Client: The target is a bacterial HAD family phosphatase: MSKSISTIIFDVGGVLIQLDGVYALSQLLDGVQTSDEIQRLWVSSPSVVAHETGKISAEEFSIGVVRDLKLKIPPKKFIADFVNWASRPFPGVLDLLDALPQELTIAALSNTSAAHWERIRSIGLAEKFDQVYLSHEIGHLKPNVEPFEIALLGLGTPAEEVIFLDDNADNIKTALSMGFKAHRVEGATNAREVLSEYGFV
The starting nanobody, numbered sequentially like the target, is: DVQLVESGGGLVQPGGSLRLSCAASESISSNKFIAWYRQGPGEQRELVAVIKNPENKNYADSVKGRFTISRDNAKNMVYLLMSNLRPEDTAVYYCNRNIAFPWGQGTQVTVSS

Co-folded model of the target and the binder:
């Protein structure tokens, strides 16, 4: 086991927090799509990108995404449902974070919005992190390199000392190219398995 | 609730210096990271400098060599010494332990001839 690891960076959605968005979108779209197809549709919307980088309001976002994805619901209904897509922690997430060695720095790197982040704050998850890096605050989205560079700057660590856990394959690919010890995981059980292999839990 | 209060901003000419202060309402000795951020007109808030301890300080490329962050845990203070200021440093400056905590009101720095 490498003794050089100083930091764990977690993605939030799909790793620590259950996201209802893929399911919700599957109910709004015609035909049958895979989870990967739905996720790619989501990020193909310029309105989604603008919202997640903090460029437009929730109102502008709802109008835009309904148009961009040709959803058959009113924007007002969409945004009312959307705020609830960040539902709850996966079972065991808070226990996992509490079990990590105190000398490690624990951080989050998340493509999210202010509305979803407020939900995450309200359930006590945000307080488990020493540092968080949020796309709507920093103006950049994974899998681009900028969010990772900003996180390394704020954490004061080289990428090679960092474990990065995310459920998105493109995010993992970028992190690996930058020298992170990156692993694709979904949910707290899978994250715990990876961290146990490092000897941290 | 720990409150962090920013002060020391003002109007300064290009090439000038300012020292910003961040006063905490209670002890900050247990906080691993304290950082300064800034937000220019119409821009997103950006990380400027972060300090863990005297040997672990990091700076955005735009301010390296010009800005120095320091902390005094005994006084519950964090400082940002800004030298050789440029018009693009004009912003509201904020200190925070983590963006998960509420932002203070900030302190305005204006660099103008």
């Amino acid at each position: 086991m490498s003794k050089s690891i100083s930091t764990i960076i977690f993605d939030v959605g799909g790793v620590l927090i259950q996201l209802d968005g893929v399911y919700a979108l599957s109910q709004l779209l015609d035909g049958v799509q895979t989870s990967d197809e739905i996720q790619r549709l989501w990020v193909s919307s310029p309105s989604v990108v603008a919202h997640e980088t903090g460029k437009i309001s929730a109102e502008e976002f709802s109008i835009g995404v309904v148009r961009d994805l040709k959803l058959k619901i009113p924007p007002k209904k969409f945004i009312a449902d959307f705020v609830n897509w960040a539902s709850r922690p996966f079972p065991g997430v808070l226990d996992l974070l509490d079990a990590l060695p105190q000398e490690l720095t624990i951080a989050a790197l998340s493509n999210t919005s202010a509305a979803h982040w407020e939900r995450i704050r309200s359930i006590g998850l945000a307080e488990k992190f020493d540092q968080v890096y949020l796309s709507h605050e920093i103006g950049h989205l994974k899998p681009n390199v900028e969010p990772f560079e900003i996180a390394l700057l704020g954490l004061g660590t080289p990428a090679e000392e960092v474990i990065f856990l995310d459920d998105n394959a493109d995010n993992i690919k970028t992190a690996l190219s930058m020298g992170f010890k990156a692993h694709r995981v979904e949910g707290a059980t899978n994250a715990r398995e990876v961290l146990s292999e490092y000897g941290f839990v | 609730d720990v409150q962090l209060v920013e002060s020391g901003g003002g109007l300064v000419q290009p090439g000038g210096s300012l020292r910003l202060s961040c006063a905490a309402s209670e002890s900050i000795s247990s906080n691993k990271f304290i950082a300064w951020y800034r937000q220019g007109p119409g821009e997103q808030r950006e990380l400027v400098a972060v300090i863990k301890n005297p040997e672990n300080k990091n700076y955005a490329d735009s301010v390296k060599g010009r800005f120095t962050i320091s902390r005094d845990n005994a006084k519950n203070m964090v400082y940002l010494l800004m030298s050789n200021l440029r018009p693009e440093d004009t912003a509201v400056y904020y200190c925070n332990r983590n963006i998960a905590f509420p932002w203070g009101q900030g302190t305005q720095v204006t660099v103008s001839s």

Consultant: Every structure and binding outcome here is a computational prediction, with nothing measured.

Client: How does p.Asn58Thr + p.Ala100Leu change affinity for the target?

Consultant: It probably lowers it, so the starting design remains the incumbent. In CDR2, Thr58 trades packing against target Leu153 for a hydrogen bond to its backbone. In CDR3, Leu100 keeps the backbone bond to target Arg121 and adds contact with target Trp117, Ala126 and Val132. That looks useful, so the contacts leave the decline unexplained.

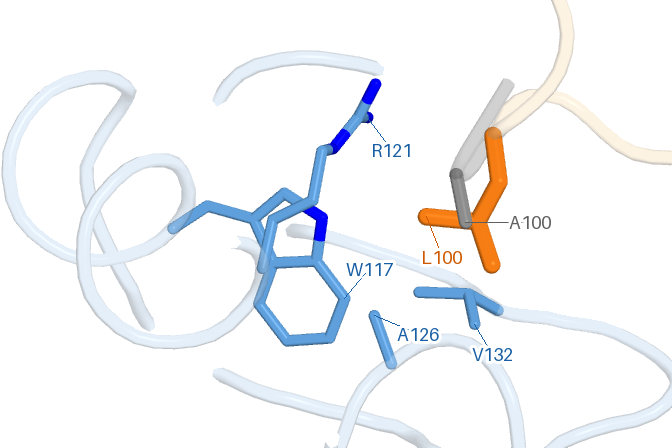
Binder p.Ala100Leu beside target Trp117, Arg121, Ala126 and Val132, with the old side chain gray, the new one orange and target residues blue. Each close-up shows one of several predicted models, with close polar atoms joined by dashes; the text follows the consensus of the predictions, so the two can differ.

Client: Relative to the incumbent, would p.Lys52Thr + p.Asn58Gly + p.Asn98Arg be expected to raise or lower binding?

Consultant: Lower it sharply, most likely, and no reliable complex emerges. Binder Asn98 bonds to the backbone of target Phe129, Asp130 and Val132, where a long arginine may not fit. Glycine also removes the side chain resting on target Leu153, while binder Lys52 only grazes target Thr105. No single change can be blamed.

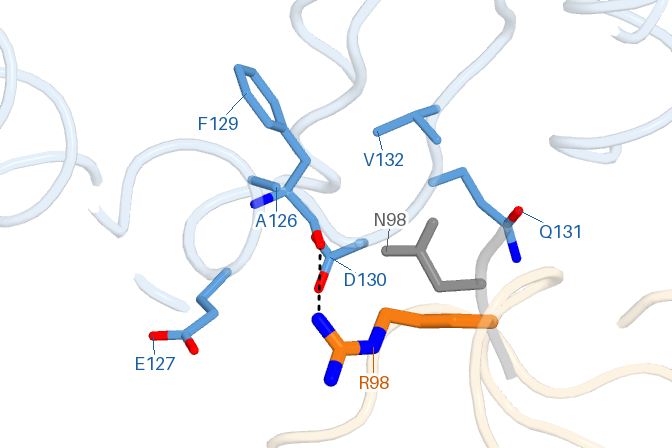
Binder p.Asn98Arg near target Phe129, Asp130, Gln131 and Val132.

Client: What verdict would you give p.Phe33Leu + p.Ile99His?

Consultant: Very unfavourable; predicted binding plunges, and the placement is uncertain. In the incumbent, CDR1's Phe33 lies against target Thr105, Asp130, Gln131 and Leu155, and CDR3's Ile99 against target Val132 and Leu134. Losing the broad ring, or putting polar histidine against hydrophobic strand residues, could each be costly.

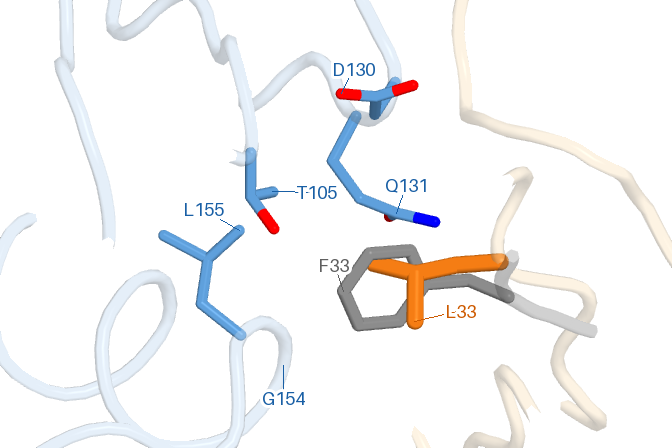
Binder p.Phe33Leu near target Thr105, Asp130, Gln131 and Leu155.

Client: Is binding enhanced by p.Phe33Ser + p.Tyr59Arg?

Consultant: No, it is predicted to be greatly diminished, with no dependable docking. Small, polar serine cannot cover the surface that binder Phe33 does. CDR2's Tyr59 merely brushes target Leu153, so I suspect the lost phenyl ring, though the new arginine may contribute.

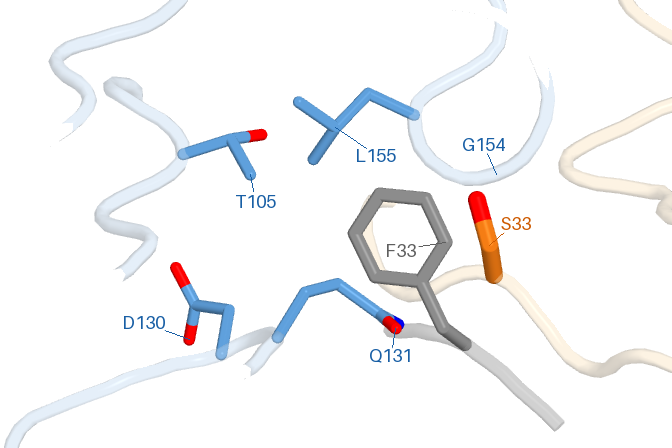
Binder p.Phe33Ser with target Thr105, Asp130, Gln131 and Leu155.

Client: If we swap in p.Phe33His + p.Tyr59Val, does the binder hold on any differently?

Consultant: Yes, it is expected to lose hold, though less severely than in the previous round. Histidine keeps a flat ring facing target Thr105 and Gln131, but a smaller, more polar one. That may be a partial substitute, although binder position 59 differs too and the pose remains unresolved.

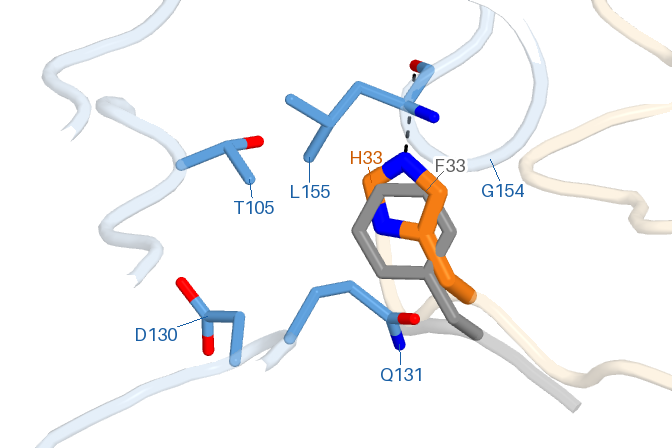
Binder p.Phe33His with target Thr105, Asp130, Gln131 and Leu155.

Client: Where does p.Asn98Ile + p.Phe101Tyr land relative to the incumbent?

Consultant: Above it in predicted binding, and it becomes the incumbent. Binder Ile98 gives up asparagine's side-chain hydrogen bonds, lies against target Gln131 and Tyr133, and bonds backbone to backbone with target Val132. Isoleucine's branched shape suits an extended chain, which may favour this pairing with the target strand.

Binder Tyr101, like the phenylalanine, hardly reaches target Arg121. Binder Ala100 gains target Leu134, while Lys32 and Phe33 shed some contacts. Neither change can take sole credit.

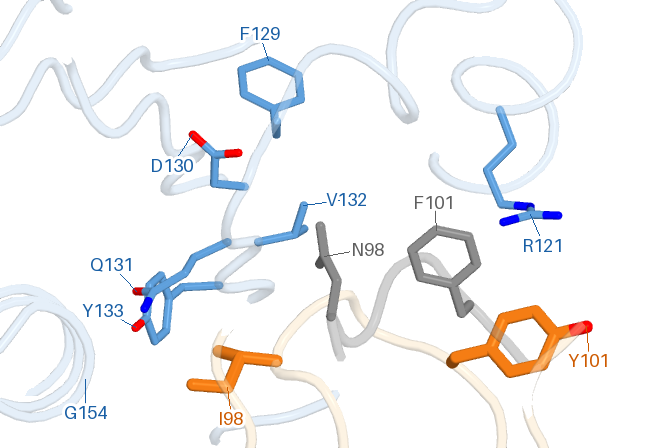
Binder p.Asn98Ile + p.Phe101Tyr among target Arg121, Gln131, Val132 and Tyr133.

Client: How does p.Asn56Asp + p.Asn58Leu + p.Arg97Lys change affinity?

Consultant: It probably lowers it greatly, leaving no trustworthy pose. Binder Asn58 now bonds to the backbone of target Leu153 and touches target Gly156, and leucine's side chain cannot make that bond. Binder Asn56 and Arg97 only skim target Leu155 and Asp130 respectively, so position 58 is the more obvious suspect.

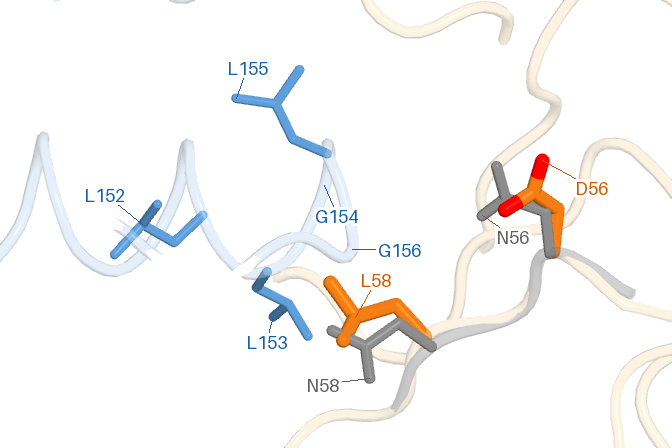
Binder p.Asn58Leu + p.Asn56Asp, overlaid on the earlier pose, near target Leu153, Leu155 and Gly156.

Client: Would p.Tyr59Trp + p.Ile98Leu be expected to raise or lower binding?

Consultant: Lower it a great deal, most likely, with no settled placement. Leucine is hydrophobic like isoleucine but branches farther from the backbone, which could spoil the fit against target Gln131 and Tyr133. Bulky tryptophan near target Leu153 is another possible cause.

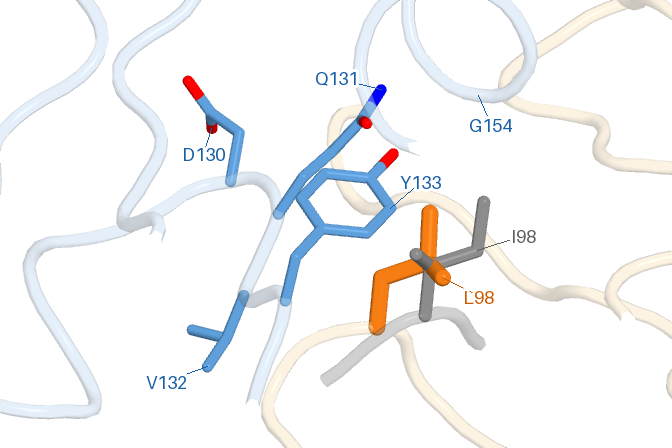
Binder p.Ile98Leu beside target Gln131, Val132 and Tyr133.

Client: What is your verdict on p.Asn53Ser + p.Lys57Thr + p.Ile99Leu?

Consultant: Favourable; predicted binding goes up, and all three changes carry forward. Binder Leu99 settles against target Asp130, whereas Ile99 in the incumbent only grazes target Asp130 and Val132. Neither CDR2 position makes lasting contact before or after. A closer CDR3 fit is plausible, but indirect effects from CDR2 are possible too.

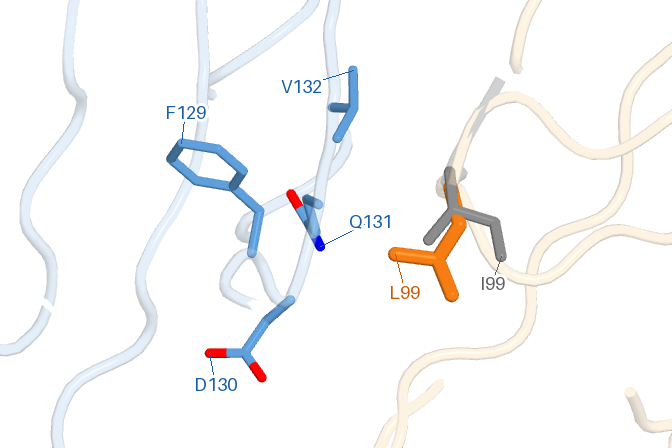
Binder p.Ile99Leu beside target Phe129, Asp130, Gln131 and Val132.

Client: Is binding enhanced by p.Ser29Ala + p.Asn31Ile?

Consultant: Yes, it is predicted to be enhanced, making this the incumbent. Neither CDR1 position steadily touches the target in either version. However, neighbouring binder Lys32 regains a hydrogen bond to the backbone of target Gln102, plus packing and a salt bridge with target Asp130. The changes may shape the loop so that lysine's positive tip meets that acid.

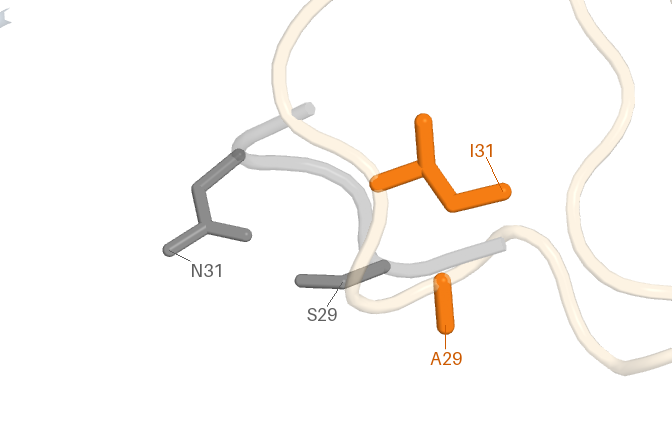
Binder p.Asn31Ile + p.Ser29Ala, with the old binder overlaid on the new pose and no target residue close enough to draw.

Client: With p.Lys32Asn + p.Ile98Gln + p.Tyr101Trp, does the binder hold on any differently?

Consultant: Yes, its modelled hold is far weaker. Short, neutral Asn32 loses the salt bridge to target Asp130 and the bond to target Gln102. Binder Gln98 touches target Gln131 and Val132 but loses the backbone pairing and target Tyr133.

In the incumbent, binder Tyr101 now rests on helical target Trp117 and Arg121 and bonds to target Glu118. Tryptophan lacks its hydroxyl and finds no stable contact. Binder Ala100 and Trp103 also let go of target Leu134 and Glu137, and gains at target Leu155 and Gln131 apparently cannot compensate.

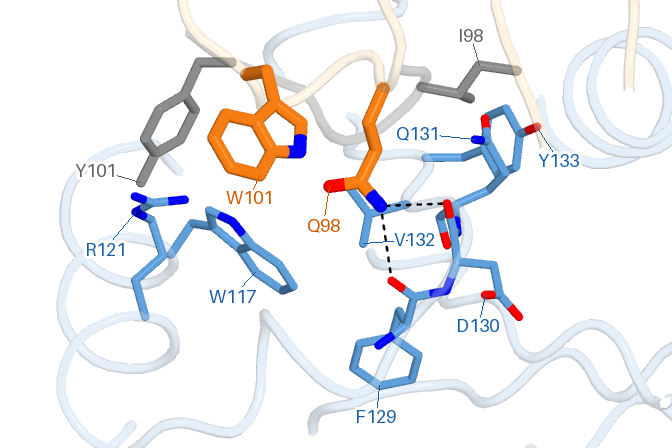
Binder p.Ile98Gln + p.Tyr101Trp among target Trp117, Arg121, Gln131, Val132 and Tyr133.

Client: Where does p.Phe33Tyr + p.Tyr59Asn + p.Leu99Phe land?

Consultant: Far below the incumbent in the predictions. Binder Tyr33 keeps target Gln131 but loses target Thr105, while Asn59 stays peripheral. Binder Phe99 reaches target Tyr133, Ile138 and Ile150, away from the stretch around target Asp130 that leucine now only brushes. Binder Ala100 and Trp103 again lose their partners, suggesting that the large ring displaces CDR3.

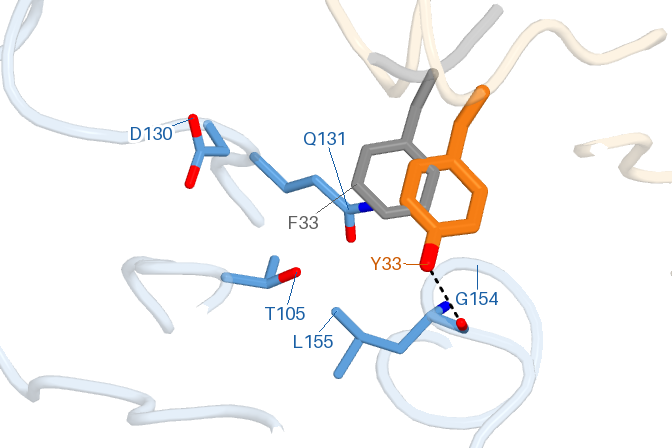
Binder p.Phe33Tyr near target Thr105, Gln131 and Leu155.

Client: How does p.Phe33Glu + p.Tyr59Trp + p.Ile98Val change affinity?

Consultant: It probably lowers it steeply, and no credible complex forms. Glutamate replaces the binder's phenyl ring with a negative charge near target Asp130. Valine keeps isoleucine's branching but offers less surface to target Gln131 and Tyr133. With binder Trp59 also present, the causes cannot be separated.

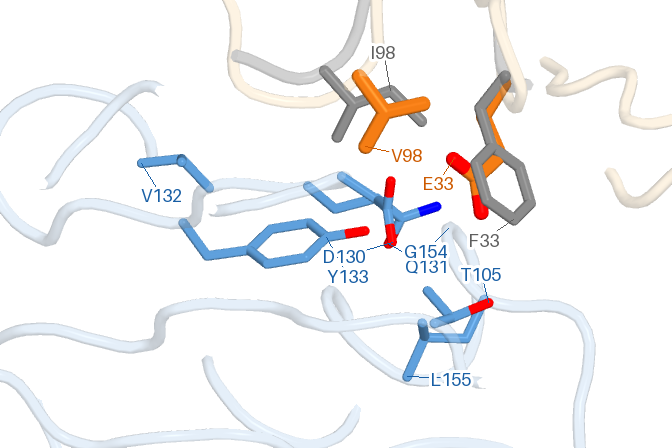
Binder p.Ile98Val + p.Phe33Glu, overlaid on the earlier pose, near target Thr105, Asp130, Gln131 and Tyr133.

Client: Would p.Phe33Tyr + p.Ile98Asn be expected to raise or lower binding?

Consultant: Lower it substantially, most likely. Binder Tyr33 adds hydrogen bonds to target Thr105 and the backbone of target Leu155. Binder Asn98 restores its original bonds to the backbone of target Phe129, Asp130 and Val132. However, the backbone pairing and target Tyr133 contact go, and binder Ala100 leaves target Leu134. Polar groups must shed water to bond, so the new bonds may not repay the lost fit.

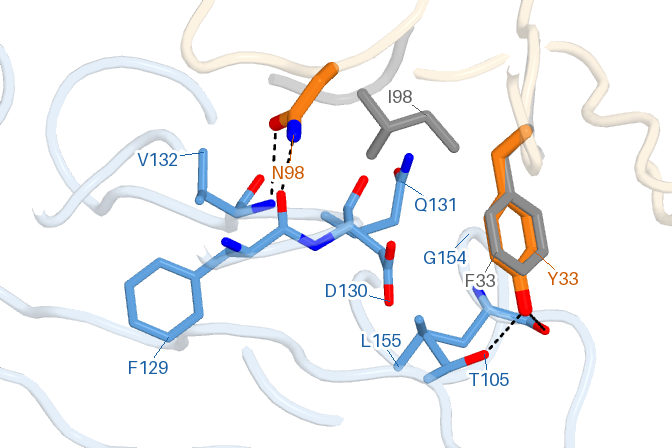
Binder p.Phe33Tyr + p.Ile98Asn among target Thr105, Phe129, Asp130, Val132 and Leu155.

Client: What verdict would you give p.Lys32Gln + p.Val50Tyr + p.Ile98Val?

Consultant: Strongly unfavourable; computed binding drops, and the pose is undetermined. Glutamine cannot form a salt bridge with target Asp130. Tyrosine may crowd the spot where CDR2's Val50 meets target Gly154, and valine again trims binder position 98. Any of these could contribute.

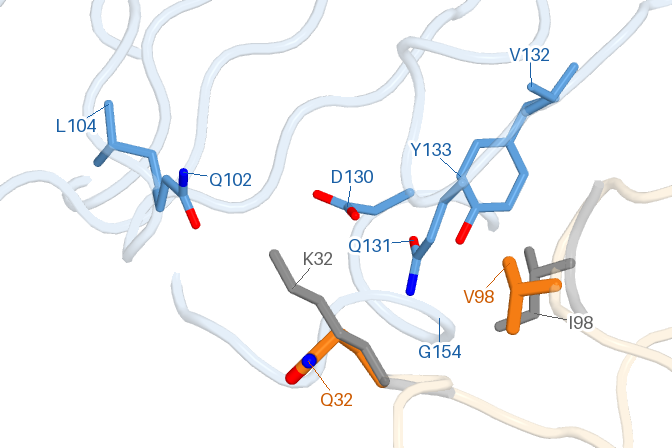
Binder p.Ile98Val + p.Lys32Gln, overlaid on the earlier pose, near target Gln102, Asp130, Gln131 and Tyr133.

Client: Which design is best overall?

Consultant: The one from round ten, carrying p.Ser29Ala + p.Asn31Ile + p.Asn53Ser + p.Lys57Thr + p.Asn98Ile + p.Ile99Leu + p.Phe101Tyr. It is predicted to bind far better than the start, with a confidently modelled interface.

Its sequence is: DVQLVESGGGLVQPGGSLRLSCAASESIASIKFIAWYRQGPGEQRELVAVIKSPENTNYADSVKGRFTISRDNAKNMVYLLMSNLRPEDTAVYYCNRILAYPWGQGTQVTVSS

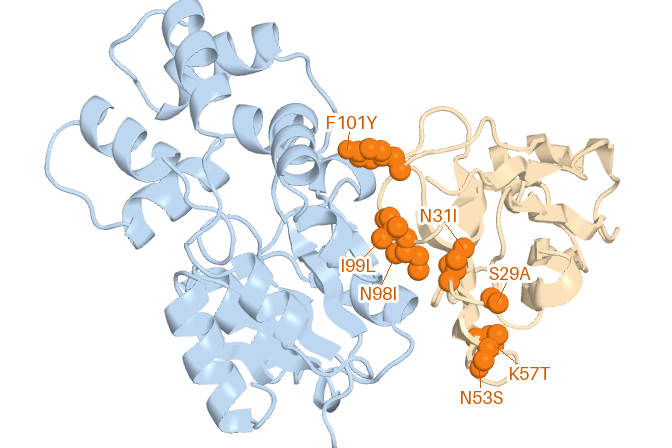
The whole final complex, with the target pale blue, the binder pale orange and side chains that differ from the start as orange spheres.

Client: What does this target want from a binder?

Consultant: The predictions favour a CDR3 fitted along the target strand from Gln131 to Leu134. That means branched, hydrophobic Ile98, moderately sized Leu99 and small Ala100, with Tyr101 offering a ring and hydroxyl to the nearby target helix.

In CDR1, they favour positive Lys32 opposite target Asp130, flanked by Ala29 and Ile31, and Phe33's plain ring over target Thr105 and Gln131. In CDR2, compact Val50 meets target Gly154, and polar Asn58 bonds to the backbone of target Leu153. The binder's framework contributes too: Arg45 and Trp103 engage target Glu137, Gln44 bonds to the backbone of target Thr53, and Leu47 covers target Leu153.

They disfavour variants that replace binder Phe33, Asn58 or Ile98, neutralise Lys32, or add bulk at 50, 99 or 100. These changes all come in combinations, so each preference is an inference, and extra contacts alone do not ensure better predicted binding.